Substitutions in a minibinder against ribosomal RNA large subunit methyltransferase H

The surface covered by this binder was a patch of largely hydrophobic helix faces, bordered by loops and polar side chains, on ribosomal RNA large subunit methyltransferase H from Epsilonproteobacteria. The 86-residue minibinder lay across it with its first two helices. All structures and outcomes here were computed rather than measured, so effects on binding are at best plausible estimates.

Target sequence: MNVINIYSIGKSEKDEFRPIEDHFIKLSSRYAKIAQQEIINREILKRQHRGIVSEIQESYSKVFEKYFKSEEYHIILDPTGKEMTTAKFAKIFLDNPKVNFFIGGAYGFERPFLNRGDLVLSISKFTMGHKIAKVVLLEQIYRALTINHNHPYHK

Starting binder, the first baseline: GLLESWLSIVKTAFNKGKDQDNEQAFLLLAYIAKEFAEFAESIVKDEKRKNKIKSLLKEIQDLLKEPKKNLKKIQKVIDDLEKAVN

Predicted complex (target, then binder):
């Protein structure tokens, strides 16, 4: 059974996307334990208000630092990352029992942070809102897990 | 492919709005349909297929102005959207 953590910048309050996120987490639960943690703090909010991109990106890096554990596989979501087929994505979960995803805020990640990942992944080279990107990610994880377990969800 | 992923998300949001009488899910579906149409504009190369997907998503958005009145119509458009995606 895979262990999958999704760390994102944002409030962990009532969110119109949460019921759909929970749906895919529940569907995946027979194959993987998926947990998500939304992180926001005063420093991130202060820097986002000032609008200096490099300072904002640094604040994202700082809150994620403690989650880079050795022997776990770290995937950073970024538009500049590698696109891959559903089959290649599914293989990641076969090869790596513990996978951590990092989703930045609206201003993205600094290069030094991207270099910390085992993989920098692009869901699409075209822009999508960060909230919908997490929903798409969760559906893609479920689809990958169904491939690995021979469930006919993926055609 | 990502088109199938977007379709799955549309179906999920619609079913939650319909089955759970959840007006928030219908508002979310309207947002999803708009984002999906913009994504399709960016990624679909075949003009006929692209225009059909965008038109169906626009129709969903319009019908969602009165979601409870239009449940059967929205389902029909989603079925057509699935054919266009597949």

The first mutant, I32V/F39E, changed the binder's second helix, where Ile32 grazed target Ile20 and Ile132, and Phe39 grazed target Ser124. It ranked lower and was dropped. No reliable binding arrangement emerged, so contacts could not explain the result.

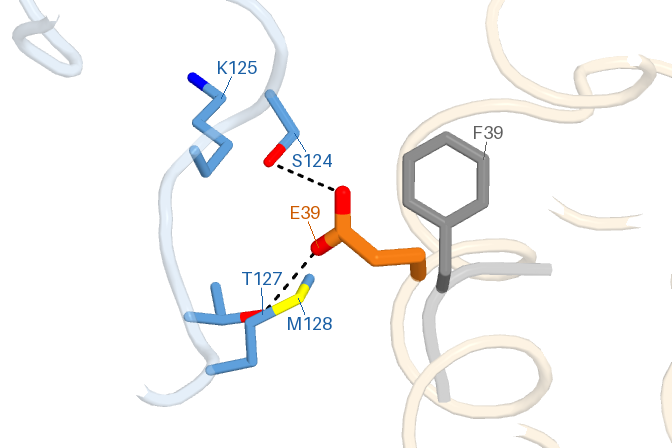
F39E near target Ser124, Thr127 and Met128, with the old side chain gray, the new one orange and target residues blue. Each close-up shows one of several predicted models, with close polar atoms joined by dashes; a bond that most other predictions lack is treated as absent in the text.

L28G removed a second-helix side chain that rested on target Glu16, Phe17 and Ile20. The mutant was far superior by the score and became the baseline. Gly28 hardly reached the target, but on the first helix Ser5 gained a hydrogen bond to target Arg143, while Ile9 and Thr12 met target Phe24. The bulky leucine had probably kept the binder from settling into place.

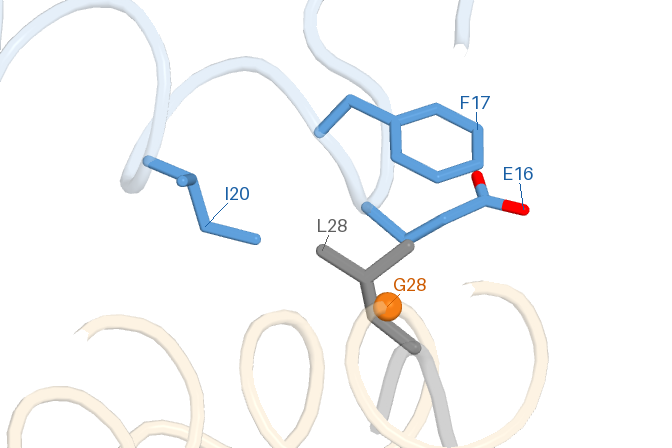
L28G beside target Glu16, Phe17 and Ile20.

W6F/Y31K replaced first-helix Trp6, which contacted target Met128, Ile132 and Val136, and second-helix Tyr31, which lay against target Glu16 and Phe17. The modelled interaction got much stronger, and both substitutions were kept. Phe6 retained the Val136 contact, while Lys31 kept the tyrosine's partners and added a salt bridge to Glu16. Binder Glu35 reached target Phe126, although Ser5 lost target Arg143 and Thr12 lost target Ile20. Either the charge pairing or the smaller ring may have helped.

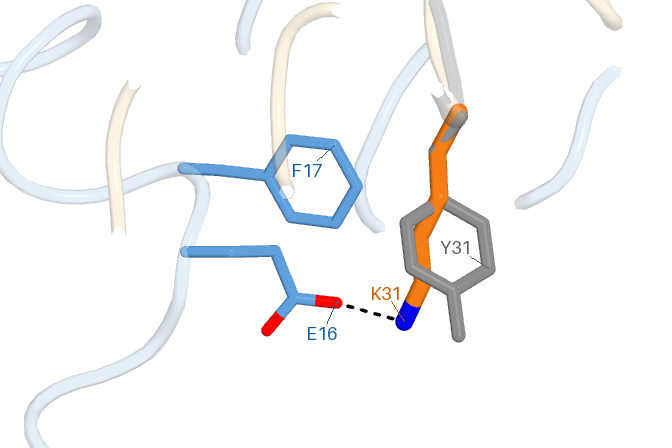
Y31K with target Glu16 and Phe17.

A25M lengthened a second-helix alanine that just brushed target Glu16, Pro19 and Ile20. The rank was essentially unchanged, and the baseline stood. Met25 pressed against Pro19 and Ile20, and binder Ile32 met target Ile132, but binder Leu2 left target Ser124. The gains and the loss may have cancelled.

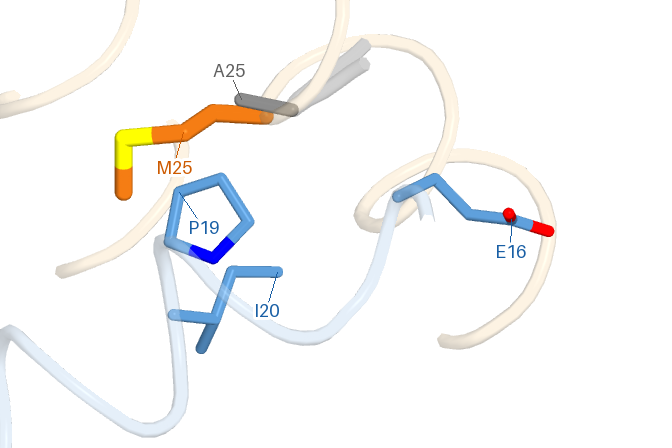
A25M facing target Glu16, Pro19 and Ile20.

F6L/Q24N altered Phe6, which sat on target Val136, and second-helix Gln24, which sat on target Glu16. The pair was predicted to weaken binding and was set aside. Asn24 still met Glu16, but Leu6 scarcely reached Val136. Binder Ser8 gained contact with target Glu139, while Leu2 lost target Ser124, and Glu35 lost target Phe126 and a hydrogen bond to the target's Gly129 backbone. Leucine probably filled the ring's space poorly, though it was not tested alone.

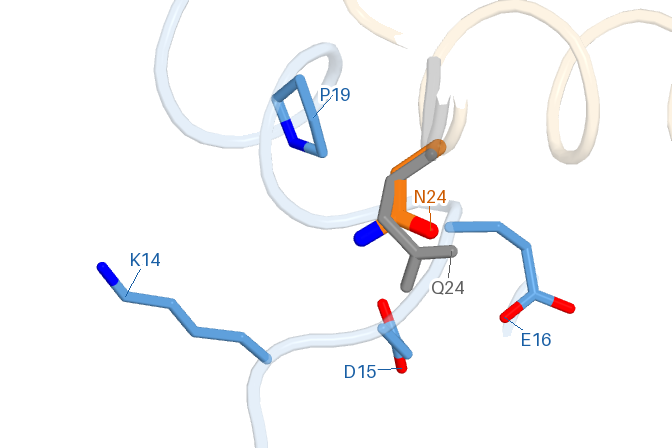
Q24N near target Lys14, Asp15, Glu16 and Pro19.

N86D changed the binder's C-terminal residue, which lightly touched target Lys155. The mutant ranked about level and was not adopted. Asp86 made no lasting contact, suggesting that these chain ends were too mobile for a useful salt bridge.

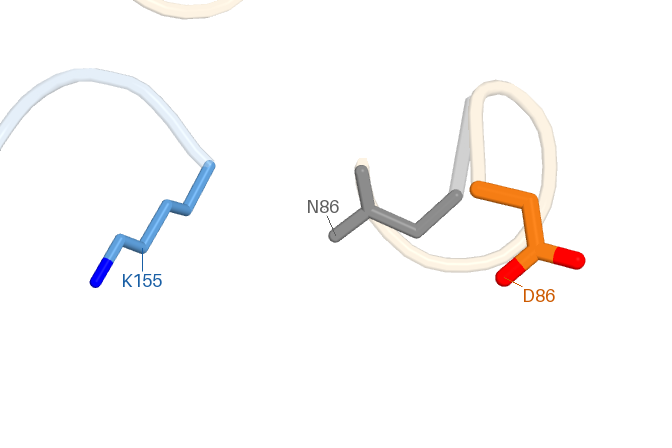
N86D and target Lys155.

E38L replaced a second-helix glutamate lying against target Phe126. Predicted binding hardly moved, so Glu38 stayed. Leucine met the same ring, perhaps offering little beyond what the glutamate's carbon chain already supplied.

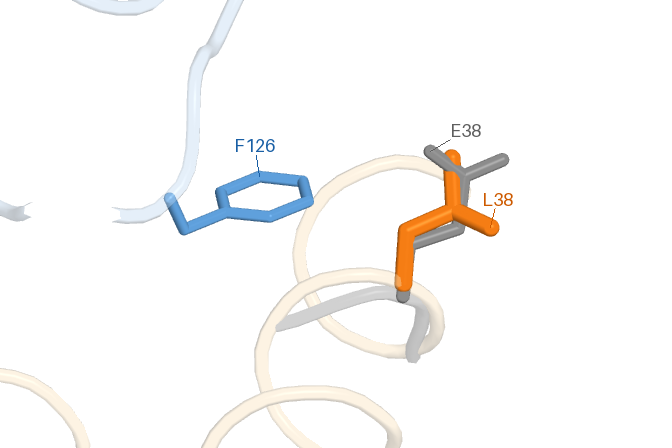
E38L next to target Phe126.

K31F/E38M exchanged Lys31, which touched target Phe17 and paired with target Glu16, along with Glu38 on target Phe126. The mutant was inferior by the score and was discarded. Both new side chains preserved the packing, but the salt bridge disappeared. Since position 38 had tolerated leucine, the lost charge pair was the likelier cause.

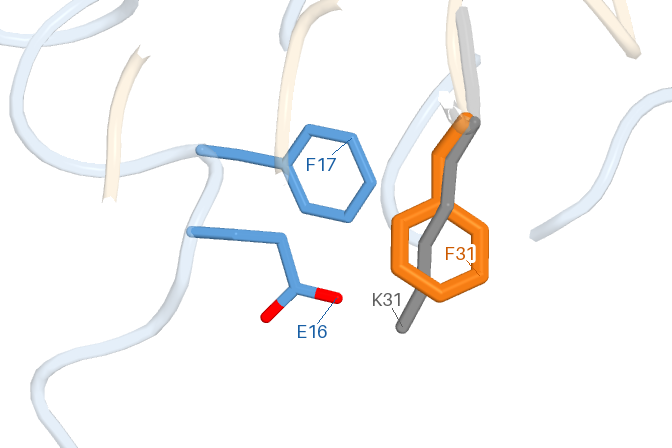
K31F beside target Glu16 and Phe17.

K16I/F39Q changed first-helix Lys16, which leaned on target His23, and Phe39, which by now rested on target Phe126. The mutant ranked higher and became the baseline. Ile16 covered target Pro19, Ile20 and His23, while Gln39 hydrogen-bonded to target Ser124 and the Thr127 backbone and touched Met128. Binder Leu2 moved from target Ile123 and Ser124 to Met128, Phe6 gained target Ile132, Ser8 gained target Glu139, and Glu35 left target Phe126. Isoleucine plausibly suited the nonpolar helix face, and a neutral amide the loop's polar groups, but their contributions were not separated.

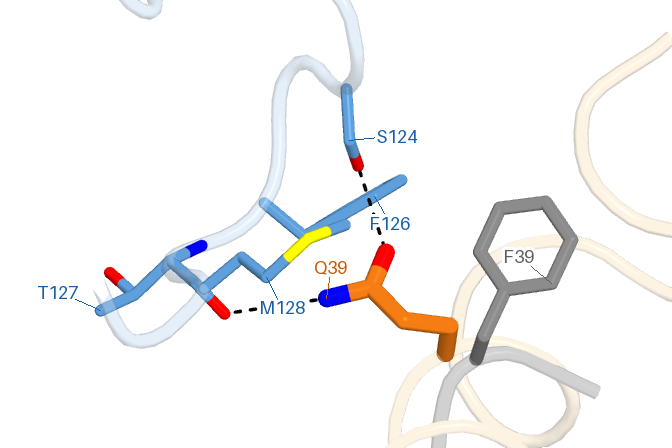
F39Q among target Ser124, Phe126, Thr127 and Met128.

Q24L replaced the glutamine resting on target Glu16. The modelled interaction stayed about as strong, and the baseline held. Leu24 made the same contact, so the amide seemed dispensable.

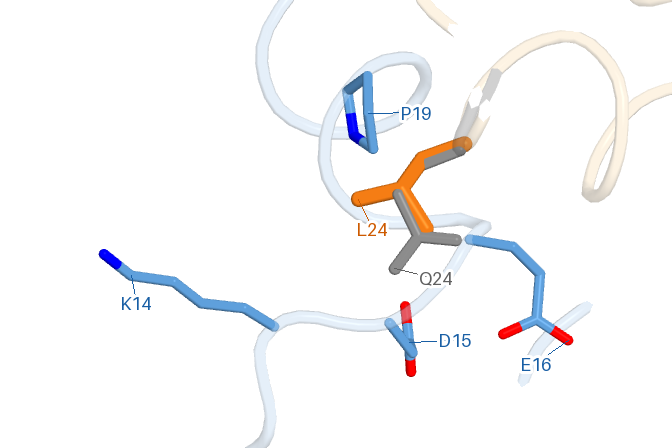
Q24L near target Lys14, Asp15, Glu16 and Pro19.

S5D/S42G altered Ser5, hydrogen-bonded to target Glu139 and Gln140, and second-helix Ser42, which touched target Phe126. It ranked alongside the baseline and was not kept. Asp5 retained the Gln140 bond and formed a salt bridge with target Arg143, but sat close to the negative Glu139. Gly42 only skimmed Phe126, and binder Leu2 lost target Met128. Repulsion and reduced packing may have offset the new bridge.

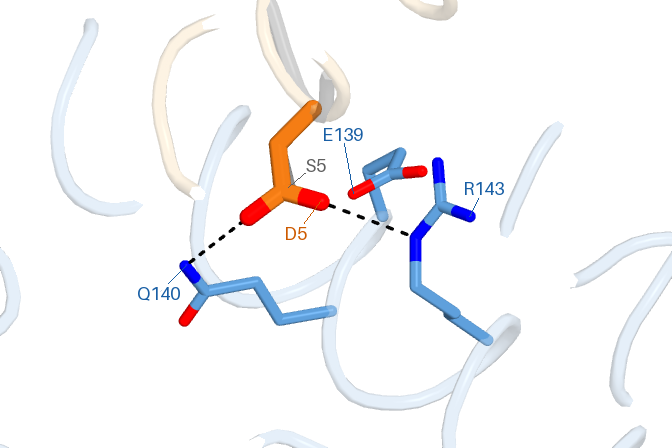
S5D with target Glu139, Gln140 and Arg143.

L2E/S5R changed first-helix Leu2, which lay on target Met128, and the same hydrogen-bonding Ser5. The modelled interaction got weaker, and neither substitution was retained. Glu2 sat near the like-charged target Glu83, and Arg5 touched target Gln140 without the serine's hydrogen bonds. Binder Phe6 also lost target Ile132, Ser8 its bond to target Tyr153, and Gln39 its contact with target Met128. One or both charged residues probably disturbed the fit at this end.

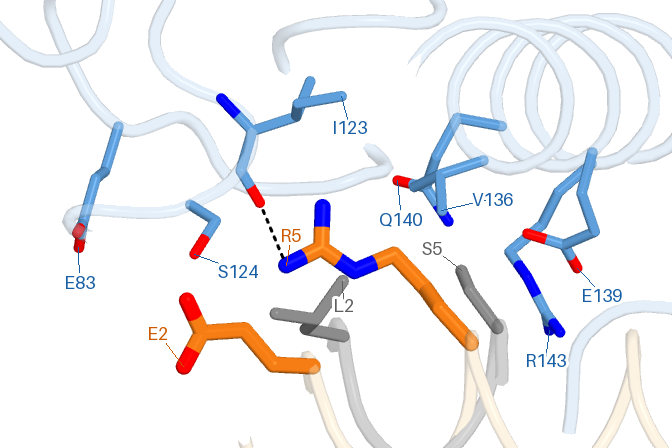
L2E/S5R around target Glu83, Ser124, Glu139, Gln140 and Arg143.

E35D shortened a second-helix glutamate that contacted target Met128 and Ile132. The mutant was comparable by the score, leaving the baseline in place. Asp35 kept only Ile132, suggesting that reaching Met128 from here mattered little.

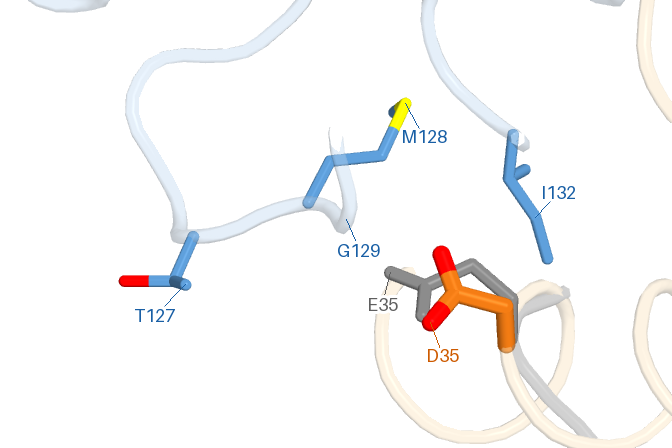
E35D near target Met128, Gly129 and Ile132.

I9L/Q24K changed Ile9, nestled among target Phe24, Val135, Val136 and Glu139, and binder Gln24 on target Glu16. Predicted binding was much the same, and the pair was left behind. Leu9 kept those neighbours, Lys24 hydrogen-bonded to the target's Lys14 backbone, and binder Ser8 lost a hydrogen bond to target Arg143. The pocket apparently accepted either branched hydrophobic residue.

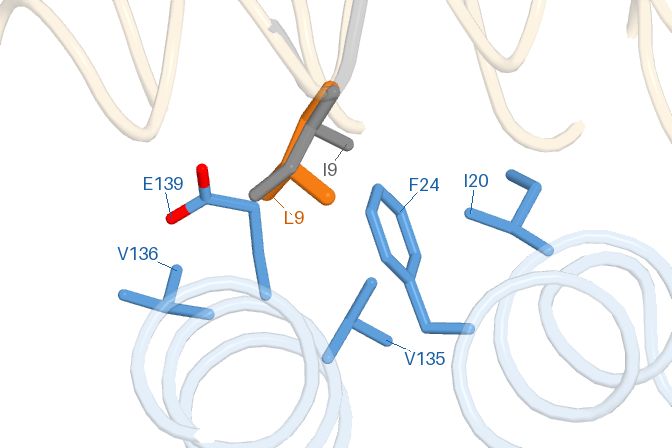
I9L among target Phe24, Val135, Val136 and Glu139.

G28A added a methyl group where glycine had only faint contact with target Glu16, Phe17 and Ile20. The rank held steady, and glycine remained. Ala28 lay against Glu16 and Phe17, binder Leu27 reached target Glu16, and Ser8 lost its bond to target Arg143. There seemed to be room for alanine where leucine had been too bulky.

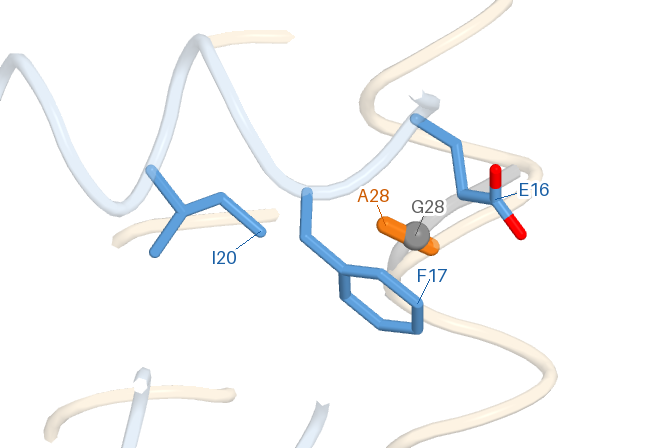
G28A facing target Glu16, Phe17 and Ile20.

E35K reversed the charge of the side chain lying across target Met128 and Ile132. The modelled interaction was of similar strength, so the baseline stayed. Lys35 kept both contacts, and binder Gln39 gained a hydrogen bond to the target's Phe126 backbone. Position 35 probably worked through its carbon chain, with little regard to charge.

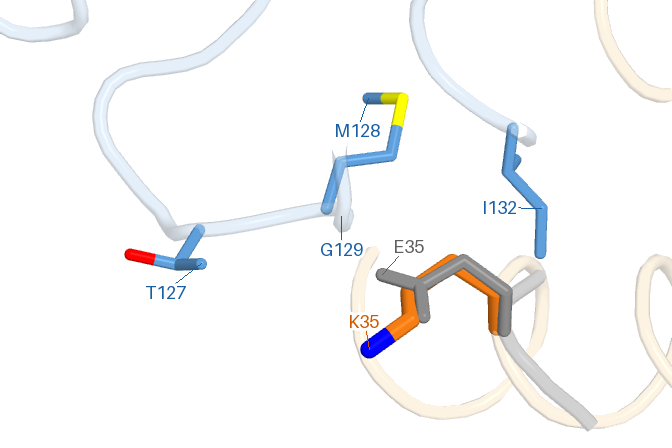
E35K beside target Thr127, Met128 and Ile132.

N22H/I43R replaced loop residue Asn22, on target Pro19, and second-helix Ile43, on target Phe126. The mutant ranked about equal and was not carried forward. Both contacts survived, and Arg43 added a salt bridge to target Glu83. Such a bridge at the rim may bring little because water competes for both charges.

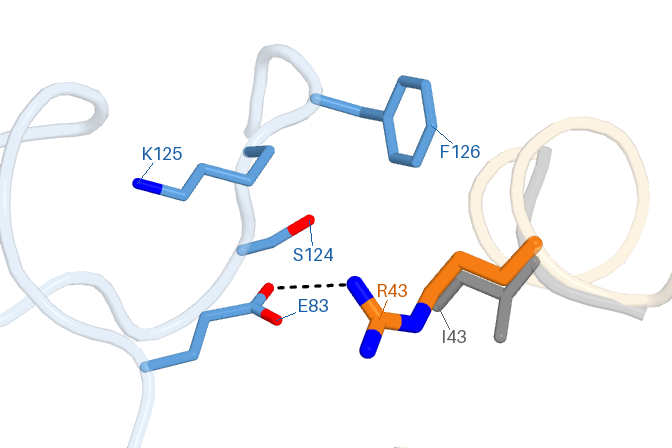
I43R with target Glu83 and Phe126.

The best design overall carried W6F/K16I/L28G/Y31K/F39Q. It ranked far higher than the start, and its interface was predicted with confidence.

Final sequence: GLLESFLSIVKTAFNIGKDQDNEQAFLGLAKIAKEFAEQAESIVKDEKRKNKIKSLLKEIQDLLKEPKKNLKKIQKVIDDLEKAVN

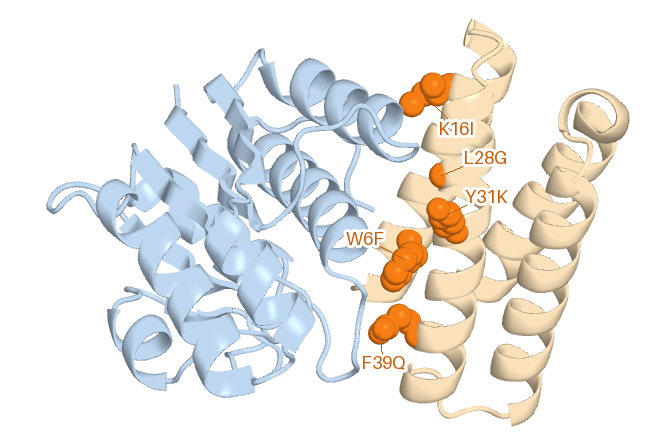
The whole final complex, with the target pale blue, the binder pale orange and side chains differing from the start as orange spheres.

On the binder's first helix, the predictions favored a hydrophobic stripe: Leu2 on target Met128, Phe6 on target Met128, Ile132 and Val136, isoleucine or leucine at position 9 by target Phe24 and Val135, and Ile16 over target Pro19, Ile20 and His23. Beside it, the small polar Ser5 and Ser8 supplied hydrogen bonds to target Glu139, Gln140, Arg143 and Tyr153.

On the second helix, they favored glycine or alanine at position 28, the only site where a lone substitution raised the rank. They also favored designs with Lys31 opposite target Glu16, and Gln39 against the target loop from Ser124 to Met128. Binder positions 24, 35 and 38 appeared tolerant, and extra contacts at the rim brought no clear gain. The predictions argued most directly against bulk at position 28. With less certainty, since the substitutions came in pairs, they disfavored leucine at 6, an aromatic ring at 31, valine at 32 together with glutamate at 39, and glutamate at 2 together with arginine at 5.